How do you grip a surface that is oily and charged at the same time? Our target, an acyl carrier protein from Planctomycetota, poses that problem with a largely helical site where hydrophobic side chains lie among acids and bases. Covering the oily groups is generally favorable, but taking water away from their charged neighbors comes at a price. All the structures and binding effects here are computed estimates, and none has been tested by experiment.

Here is the target: MAIPSQEEIFDKVREALVDALGVDEDEVTPTATLRGDLDAESIDFLDIVFRLEKAFDIKIERGELIPMDVLEDASYVSDGKVNAAGISKLKERMPFADLSGFEADPNVQNLGNQLTVQDMCNFVEYKLKKA

And here is the starting design, a minibinder of 85 residues: MSYMEAARVLSVDENYDWLIQQANRAHKGEISMRDLIYNVERIIRYFEGRAGGDPDILNHIRQLKNLLEFLQEPHEEMERRRRAQ

A model of the two together, with the target as the first chain:
Amino acid sequence: MAIPSQEEIFDKVREALVDALGVDEDEVTPTATLRGDLDAESIDFLDIVFRLEKAFDIKIERGELIPMDVLEDASYVSDGKVNAAGISKLKERMPFADLSGFEADPNVQNLGNQLTVQDMCNFVEYKLKKA
Amino acid sequence: MSYMEAARVLSVDENYDWLIQQANRAHKGEISMRDLIYNVERIIRYFEGRAGGDPDILNHIRQLKNLLEFLQEPHEEMERRRRAQ
Repeated sequence: MAIPSQEEIFDKVREALVDALGVDEDEVTPTATLRGDLDAESIDFLDIVFRLEKAFDIKIERGELIPMDVLEDASYVSDGKVNAAGISKLKERMPFADLSGFEADPNVQNLGNQLTVQDMCNFVEYKLKKA
Repeated sequence: MSYMEAARVLSVDENYDWLIQQANRAHKGEISMRDLIYNVERIIRYFEGRAGGDPDILNHIRQLKNLLEFLQEPHEEMERRRRAQ
């Protein structure tokens, strides 16, 4: 199975986001955040994931994109903040994402809000290389 | 169309897409979230009885279980209540 180019991945991810969210294609830029810039709600991620699974013929399980089990583990989280061990675990679980912004202010509620279109493209590439 | 009627007449992809639309409506308070959860559980049982190793049906069951877990998360329940205003 041939891995699509980065441009092909971006084009298909953009199409999935346009279809799921009803946004214009020109709003879907690599740095656009899904929640803040494209107005995705938590439920919209199910639709996005479904469209990505079909577009790339991959299976995406809960916890692969945002590992809620880490964020709910008291050994990693105290008073809504992720500790150093938790950040190390998140980097292990999310090799596709740039967590540098999250590390500067590691509030649990910020993790999902920082996902960008580029993070989604990197996630798809990560899944395709693991297939 | 009722939940079980949709499960019987739609393809598995169409059924999942339709259920995501119902979940969005329930999130907005337009339909009952409790009824949706109950019926997703019924639909899972329906397909589990028909799977027989069919990979498309097995994948549909996986998707439905992911949807059910999403609908039952406490954080999402609090967000649903806030948006129902």

Each candidate is built on the best design so far, the incumbent, and compared with it.

We begin in the binder's second helix, with isoleucine 20 to histidine. The starting design cannot be placed reliably on the target, so we have no contacts for the isoleucine. Introducing histidine lowers the predicted affinity. This candidate's placement is also uncertain, leaving no structural explanation, and we keep the start.

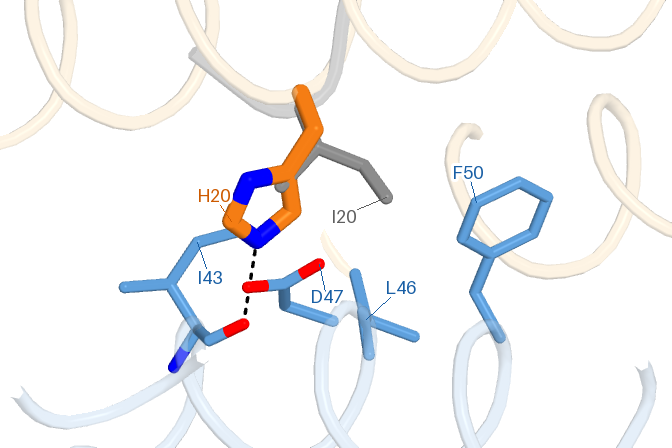
Isoleucine 20 to histidine, with the old side chain in gray, the new one in orange, and target Ile43, Leu46, Asp47 and Phe50 in blue. Dashes in these pictures mark polar contacts in a single prediction; the description keeps to bonds found in a majority of the models.

One turn along that helix, we try asparagine 24 to arginine, again without reliable contacts for the old residue. The substitution leaves us with a far stronger predicted binder. Arg24 forms salt bridges with target Asp44 and Asp47, hydrogen-bonds to the backbone of target Ala20, and rests against target Ile43. Arginine probably suits this spot because its hydrocarbon stem can cover an oily neighbor while its positive tip reaches several oxygens. This becomes the incumbent.

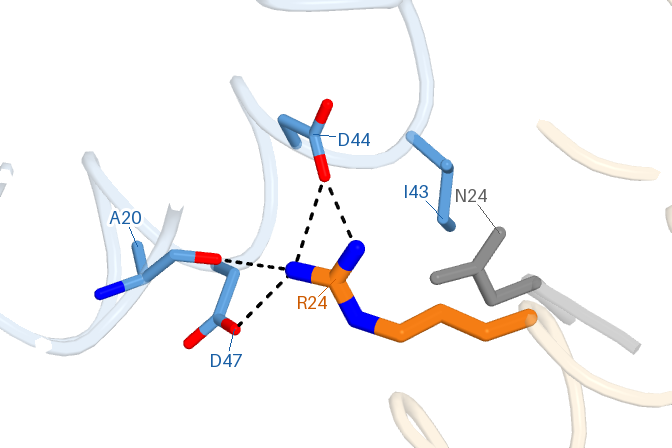
Asparagine 24 to arginine, with target Ala20, Ile43, Asp44 and Asp47.

Over in the binder's fourth helix, take asparagine 59 to leucine. The asparagine only grazes target Lys59, a loop residue. Predicted affinity is greatly diminished against the incumbent. Leucine grazes the same lysine, but binder Arg62 loses its salt bridge to target Glu53 and its hydrogen bond to the backbone of target Ile60. Those losses may outweigh a new bridge between binder Asp13 and target Lys54.

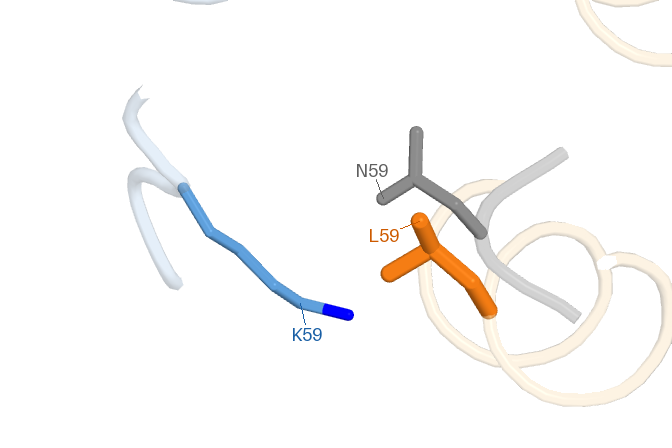
Asparagine 59 to leucine, with target Lys59.

The next candidate pairs aspartate 17 to glycine with histidine 75 to asparagine. Asp17, in the second helix, lies against target Phe50 and near the like charge of target Asp47; His75, in the fourth, brushes target Ser42. The modelled binder is likely on par with the incumbent. Glycine hardly reaches Phe50, and Asn75 holds no lasting contact. Relief of repulsion might offset lost packing, but we cannot separate the two substitutions, and neither is kept.

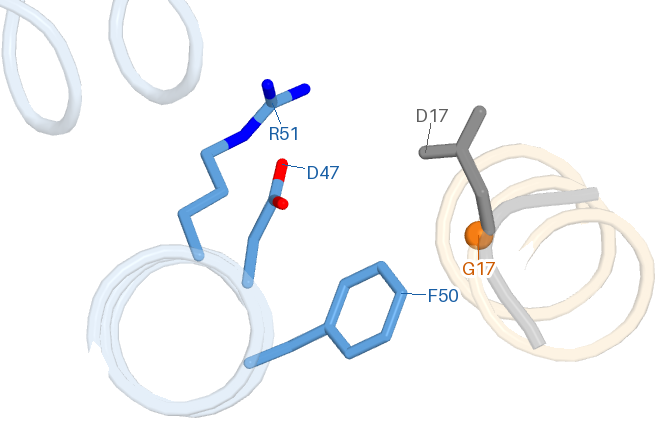
Aspartate 17 to glycine, with target Asp47, Phe50 and Arg51.

Now consider leucine 67 to tyrosine, in the fourth helix, where the leucine just reaches target Leu46. The affinity prediction is flat. Tyrosine sits more fully against Leu46, while binder Asp13 comes away from target Phe50. That may be an even trade, and the leucine stays.

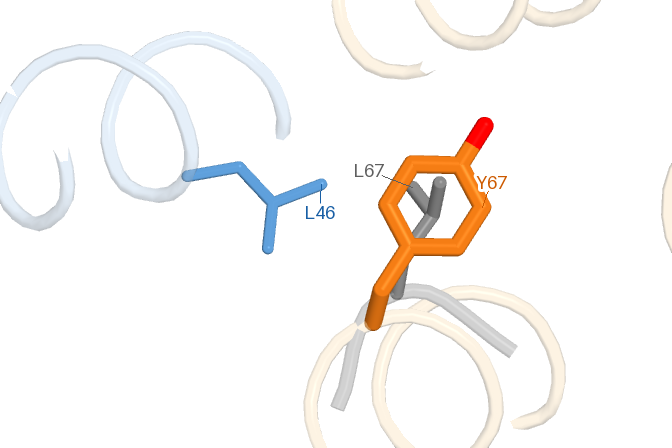
Leucine 67 to tyrosine, with target Leu46.

We return to the light contact with target Lys59 for asparagine 59 to glutamine. Introducing this longer amide lowers the computed affinity. Glutamine skims target Glu53 and Lys59. Binder Asp13 gains a bridge to target Lys54, but binder Asn66 leaves target Arg62, and binder Glu73 approaches the like charge of target Glu72. One extra carbon may be enough to unsettle this helix's fit.

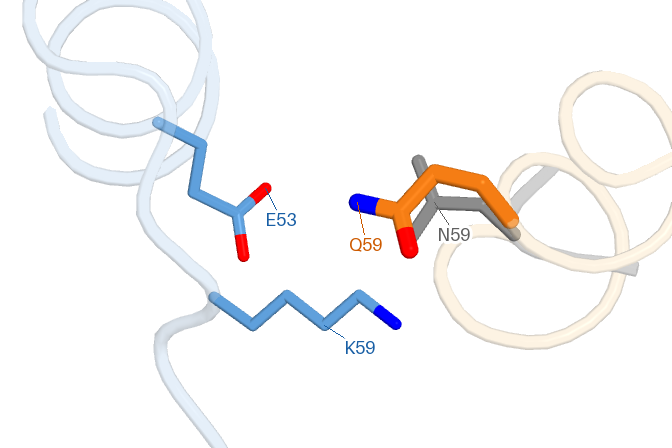
Asparagine 59 to glutamine, with target Glu53 and Lys59.

What about alanine 23 to phenylalanine together with glutamate 76 to serine? Ala23, in the second helix, nestles against target Ile43, and Glu76, in the fourth, hydrogen-bonds to target Ser42. The pair leaves a much weaker predicted binder. Phenylalanine contacts target Ile43 and Leu46, while serine finds no steady partner. Binder Arg62 gains packing against target Glu61, and binder Asp13 loses it against target Phe50. Crowding by the ring or the missing hydrogen bond could be responsible; we cannot tell which.

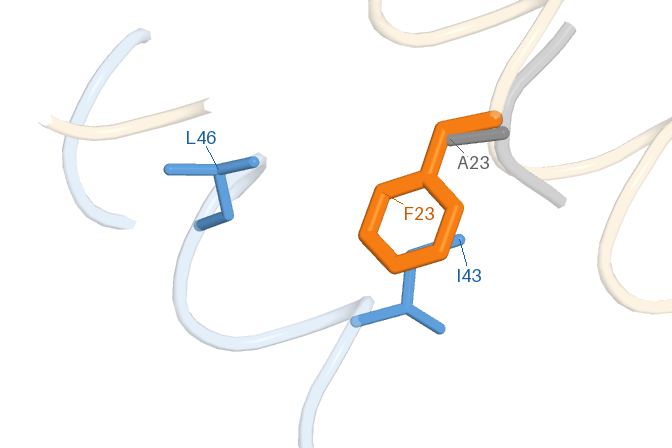
Alanine 23 to phenylalanine, with target Ile43 and Leu46.

Next is asparagine 59 to arginine, replacing the residue that brushes target Lys59. Computed affinity falls below the incumbent's. The arginine makes no lasting contact, binder Arg62 comes near the positive target Lys59, and binder Ile20 and Asn66 lose their packing against target Phe50 and Arg62, respectively. Once more, the cost seems to be paid elsewhere in the interface.

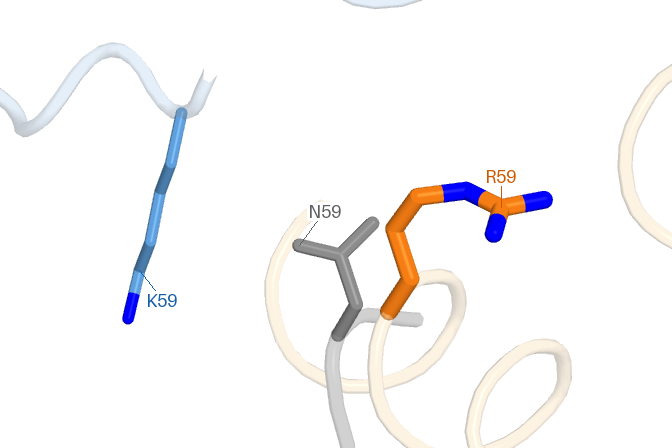
Asparagine 59 to arginine, with target Lys59.

Now we combine histidine 27 to leucine, in the second helix, with asparagine 66 to methionine, in the fourth. His27 has no steady target partner, and Asn66 leans on target Arg62. This candidate is expected to bind more tightly than the incumbent. Leu27 settles against target Ile43 as binder Ala23 gives up that contact, and Met66 lightly meets target Glu53, Ile60 and Arg62. Better hydrophobic cover for Ile43 is a plausible reason, though neither substitution is tested alone. Both are carried forward.

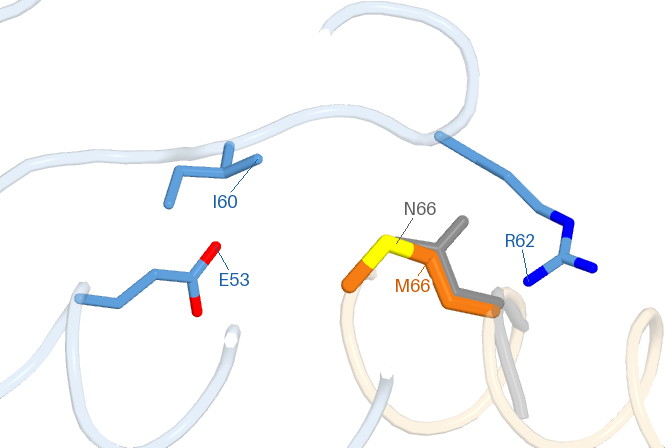
Asparagine 66 to methionine, with target Glu53, Ile60 and Arg62.

On that background we try aspartate 13 to glutamine, in the second helix, where the aspartate lies against target Phe50 and Lys54. The affinity estimate goes down. Glutamine keeps only Lys54, and binder Asp17 and Ile20 also lose Phe50, although binder Gln63 and Met66 pick it up. Removing a negative charge beside the lysine may loosen this end of the helix.

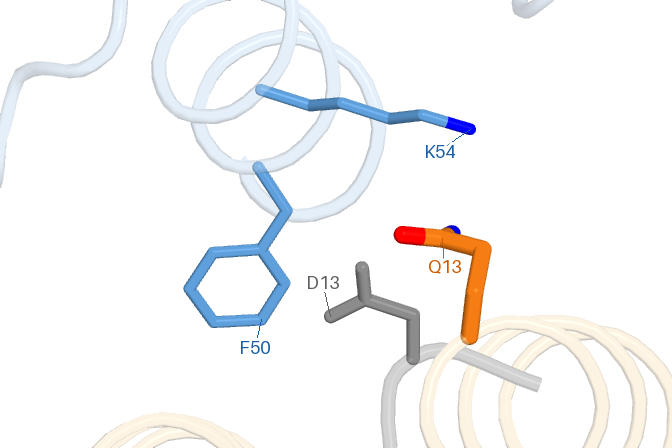
Aspartate 13 to glutamine, with target Phe50 and Lys54.

Take arginine 24 to methionine. Recall that this arginine engages target Ala20, Ile43, Asp44 and Asp47. Introducing methionine sharply lowers the predicted affinity. Only the packing against Ile43 survives, and binder Ile20 loses target Phe50. A long, flexible side chain is apparently no replacement without the charged, hydrogen-bonding tip.

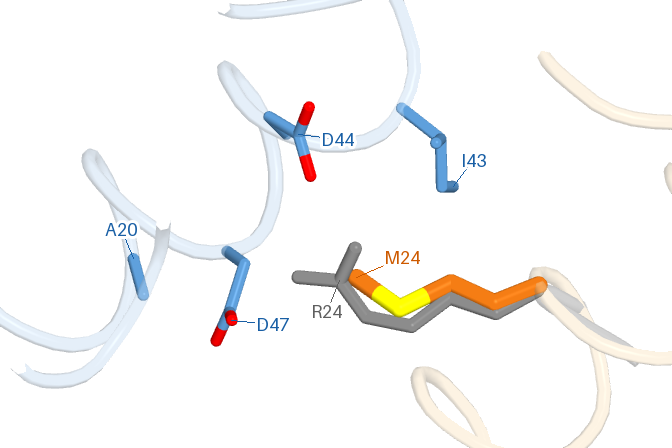
Arginine 24 to methionine, with target Ala20, Ile43, Asp44 and Asp47.

Then comes isoleucine 20 to arginine. In the incumbent, the isoleucine rests on target Asp47 and Phe50. The substitution leaves a far weaker binder in the model. Arg20 lies against target Leu46, Asp47 and Phe50 and forms a salt bridge with Asp47, but binder Arg24 loses its own bridge to that acid. The two arginines probably compete for one partner, so a new salt bridge has to be judged alongside what it displaces.

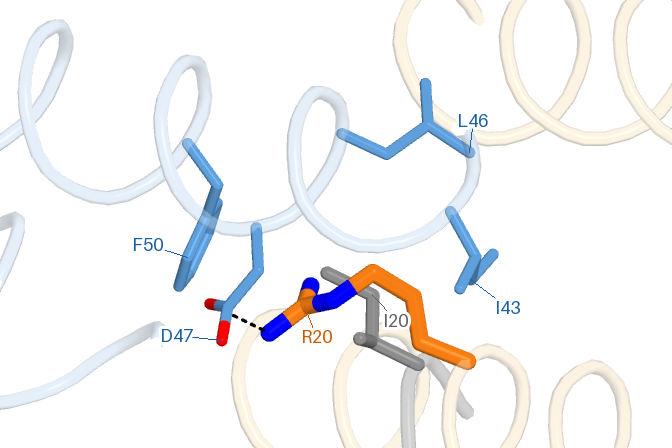
Isoleucine 20 to arginine, with target Ile43, Leu46, Asp47 and Phe50.

With arginine 24 to isoleucine, we revisit the residue that spans target Ala20, Ile43 and the two aspartates. Predicted affinity is greatly reduced. Isoleucine contacts only Ile43, and binder Asp17 and Ile20 come off target Phe50. Gains elsewhere, including binder Ala23 against Ile43, apparently cannot repay the lost polar network.

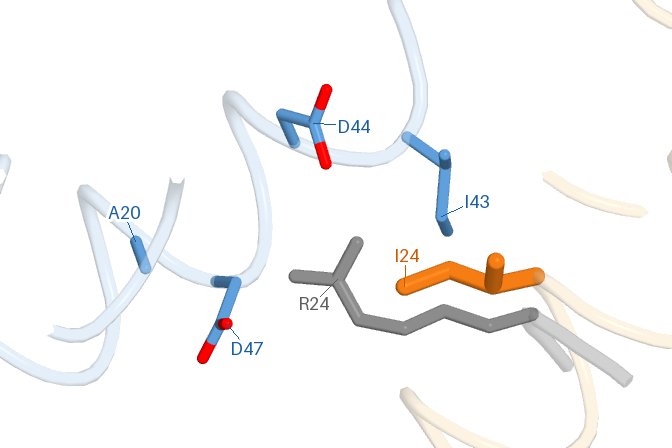
Arginine 24 to isoleucine, with target Ala20, Ile43, Asp44 and Asp47.

Staying in the second helix, consider tyrosine 16 to methionine. The tyrosine sits against target Phe50. By the prediction, this binder is likely tighter than the incumbent. Methionine keeps the Phe50 contact, while binder Asp13 bridges to target Lys54, binder Ile20 reaches target Leu46, and binder Ala23 regains target Ile43. In exchange, binder Asp13 and Asp17 leave Phe50, and binder Arg62 loses its hydrogen bond to target Ile60. Removing the bulky ring may let the helix settle better. This is our new incumbent.

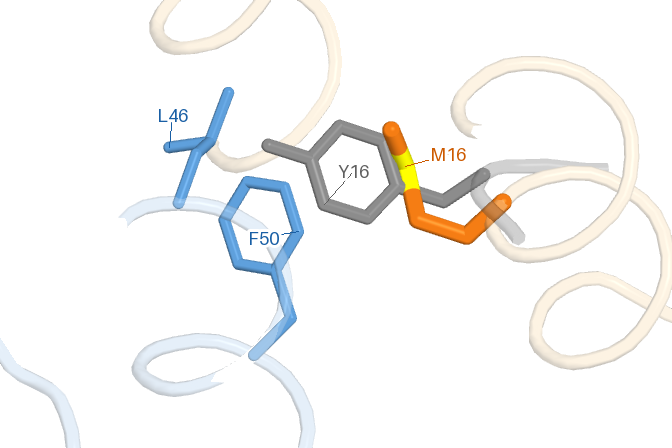
Tyrosine 16 to methionine, with target Leu46 and Phe50.

In the fourth helix, we pair asparagine 59 to aspartate with glutamine 63 to methionine. Asn59 grazes target Lys59, while Gln63 lies against target Phe50 and hydrogen-bonds to target Glu53. Computed affinity goes down. Asp59 bridges to Lys59 and Met63 keeps Phe50, but the hydrogen bond is gone, and binder Ile20 and Met66 lose target Leu46 and Phe50, respectively. Either substitution could be the cause, especially since every other replacement of Asn59 also fares worse.

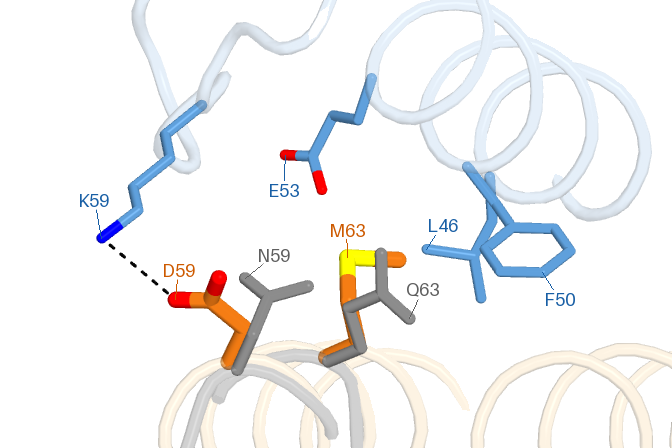
Glutamine 63 to methionine and asparagine 59 to aspartate, with target Leu46, Phe50, Glu53 and Lys59.

Next, arginine 24 to tyrosine, with the arginine still engaging target Ala20, Ile43, Asp44 and Asp47. Introducing tyrosine lowers the expected affinity. It lies against Ile43 and Asp44 and hydrogen-bonds to Asp44, but makes neither salt bridge nor the backbone bond. A neutral hydroxyl seems to do only part of arginine's job.

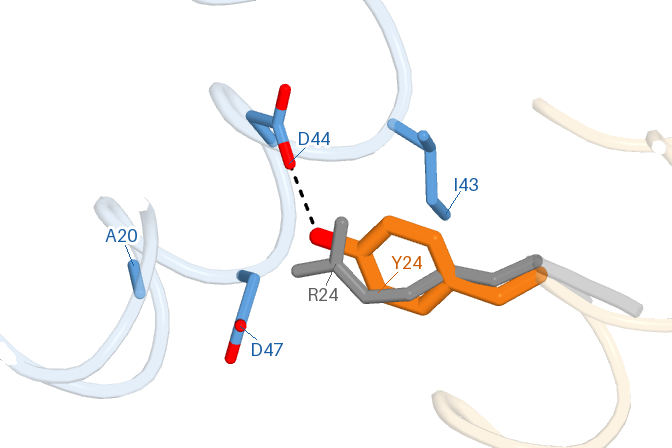
Arginine 24 to tyrosine, with target Ala20, Ile43, Asp44 and Asp47.

Arginine 24 to asparagine puts the starting residue back among those same four target partners. It leaves a weaker predicted binder. Asparagine scarcely reaches target Ile43 and is probably too short to engage the acids; binder Ile20 also loses target Leu46. The drop is smaller than the earlier gain from arginine, perhaps cushioned by the intervening substitutions or by a new bridge from binder Asp17 to target Arg51.

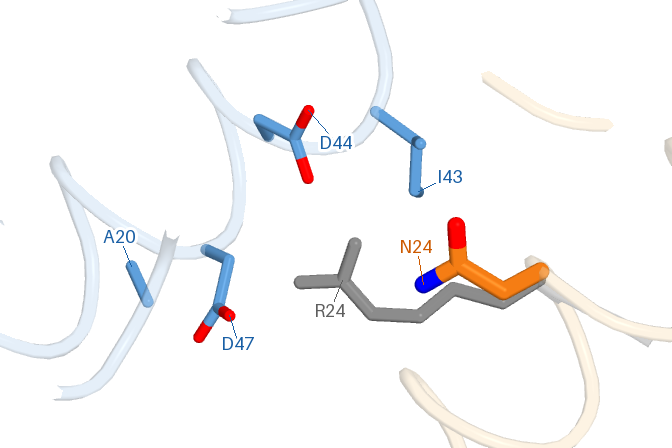
Arginine 24 to asparagine, with target Ala20, Ile43, Asp44 and Asp47.

Now take methionine 16 to serine, where the methionine rests against target Phe50. Predicted affinity is about the same as the incumbent's. Serine has no steady target contact, and binder Asp17 gains a bridge to target Arg51. That bridge may compensate, or the earlier benefit at this position may owe more to removing tyrosine than to adding methionine. We keep Met16.

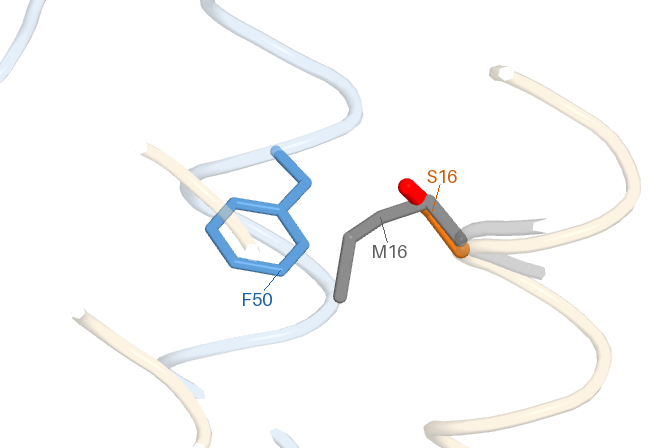
Methionine 16 to serine, with target Phe50.

So the best design overall carries asparagine 24 to arginine, histidine 27 to leucine, asparagine 66 to methionine and tyrosine 16 to methionine. It is predicted to bind far better than the start, and its interface is modelled with confidence.

Its sequence is: MSYMEAARVLSVDENMDWLIQQARRALKGEISMRDLIYNVERIIRYFEGRAGGDPDILNHIRQLKMLLEFLQEPHEEMERRRRAQ

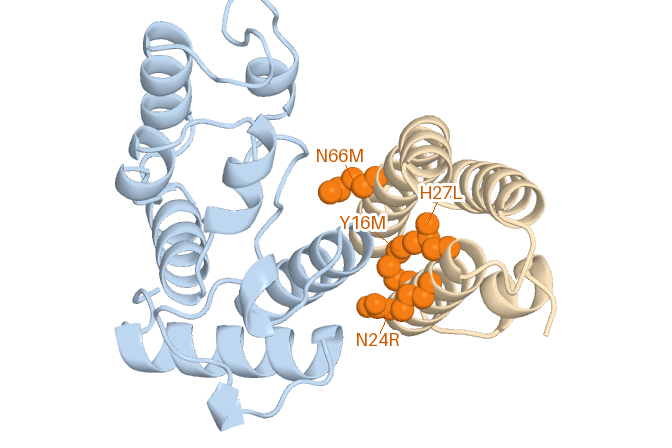
The whole final complex, with the target in pale blue, the binder in pale orange, and side chains that differ from the start as orange spheres.

What does this target want from a binder? Above all, the predictions favor arginine at binder position 24, joining target Asp44, Asp47 and the backbone of Ala20. Around it, they favor moderately sized or small hydrophobic side chains: binder Ile20 against target Leu46 and Phe50, and binder Ala23 and Leu27 against target Ile43. Binder position 16 accepts methionine or serine, with tyrosine less favored. From the fourth helix, binder Met66, Leu67 and Phe70 gather around target Leu46 to complete the oily patch.

At the rim, the favored design matches polar partners: binder Asp13 with target Lys54, binder Gln63 with target Glu53, binder Arg62 with target Glu53 and Glu61, and binder Glu69 and Glu73 with target Arg62. Several of these assignments rest on the modelled structure alone.

The predictions argue against a neutral residue at binder position 24, a competing arginine at 20, and glutamine at 13, and more tentatively against a large ring at 23 or losing the hydrogen bonds from 63 and 76. They also favor leaving binder Asn59 alone, a reminder that a residue can hardly touch the target and still matter to how the binder fits.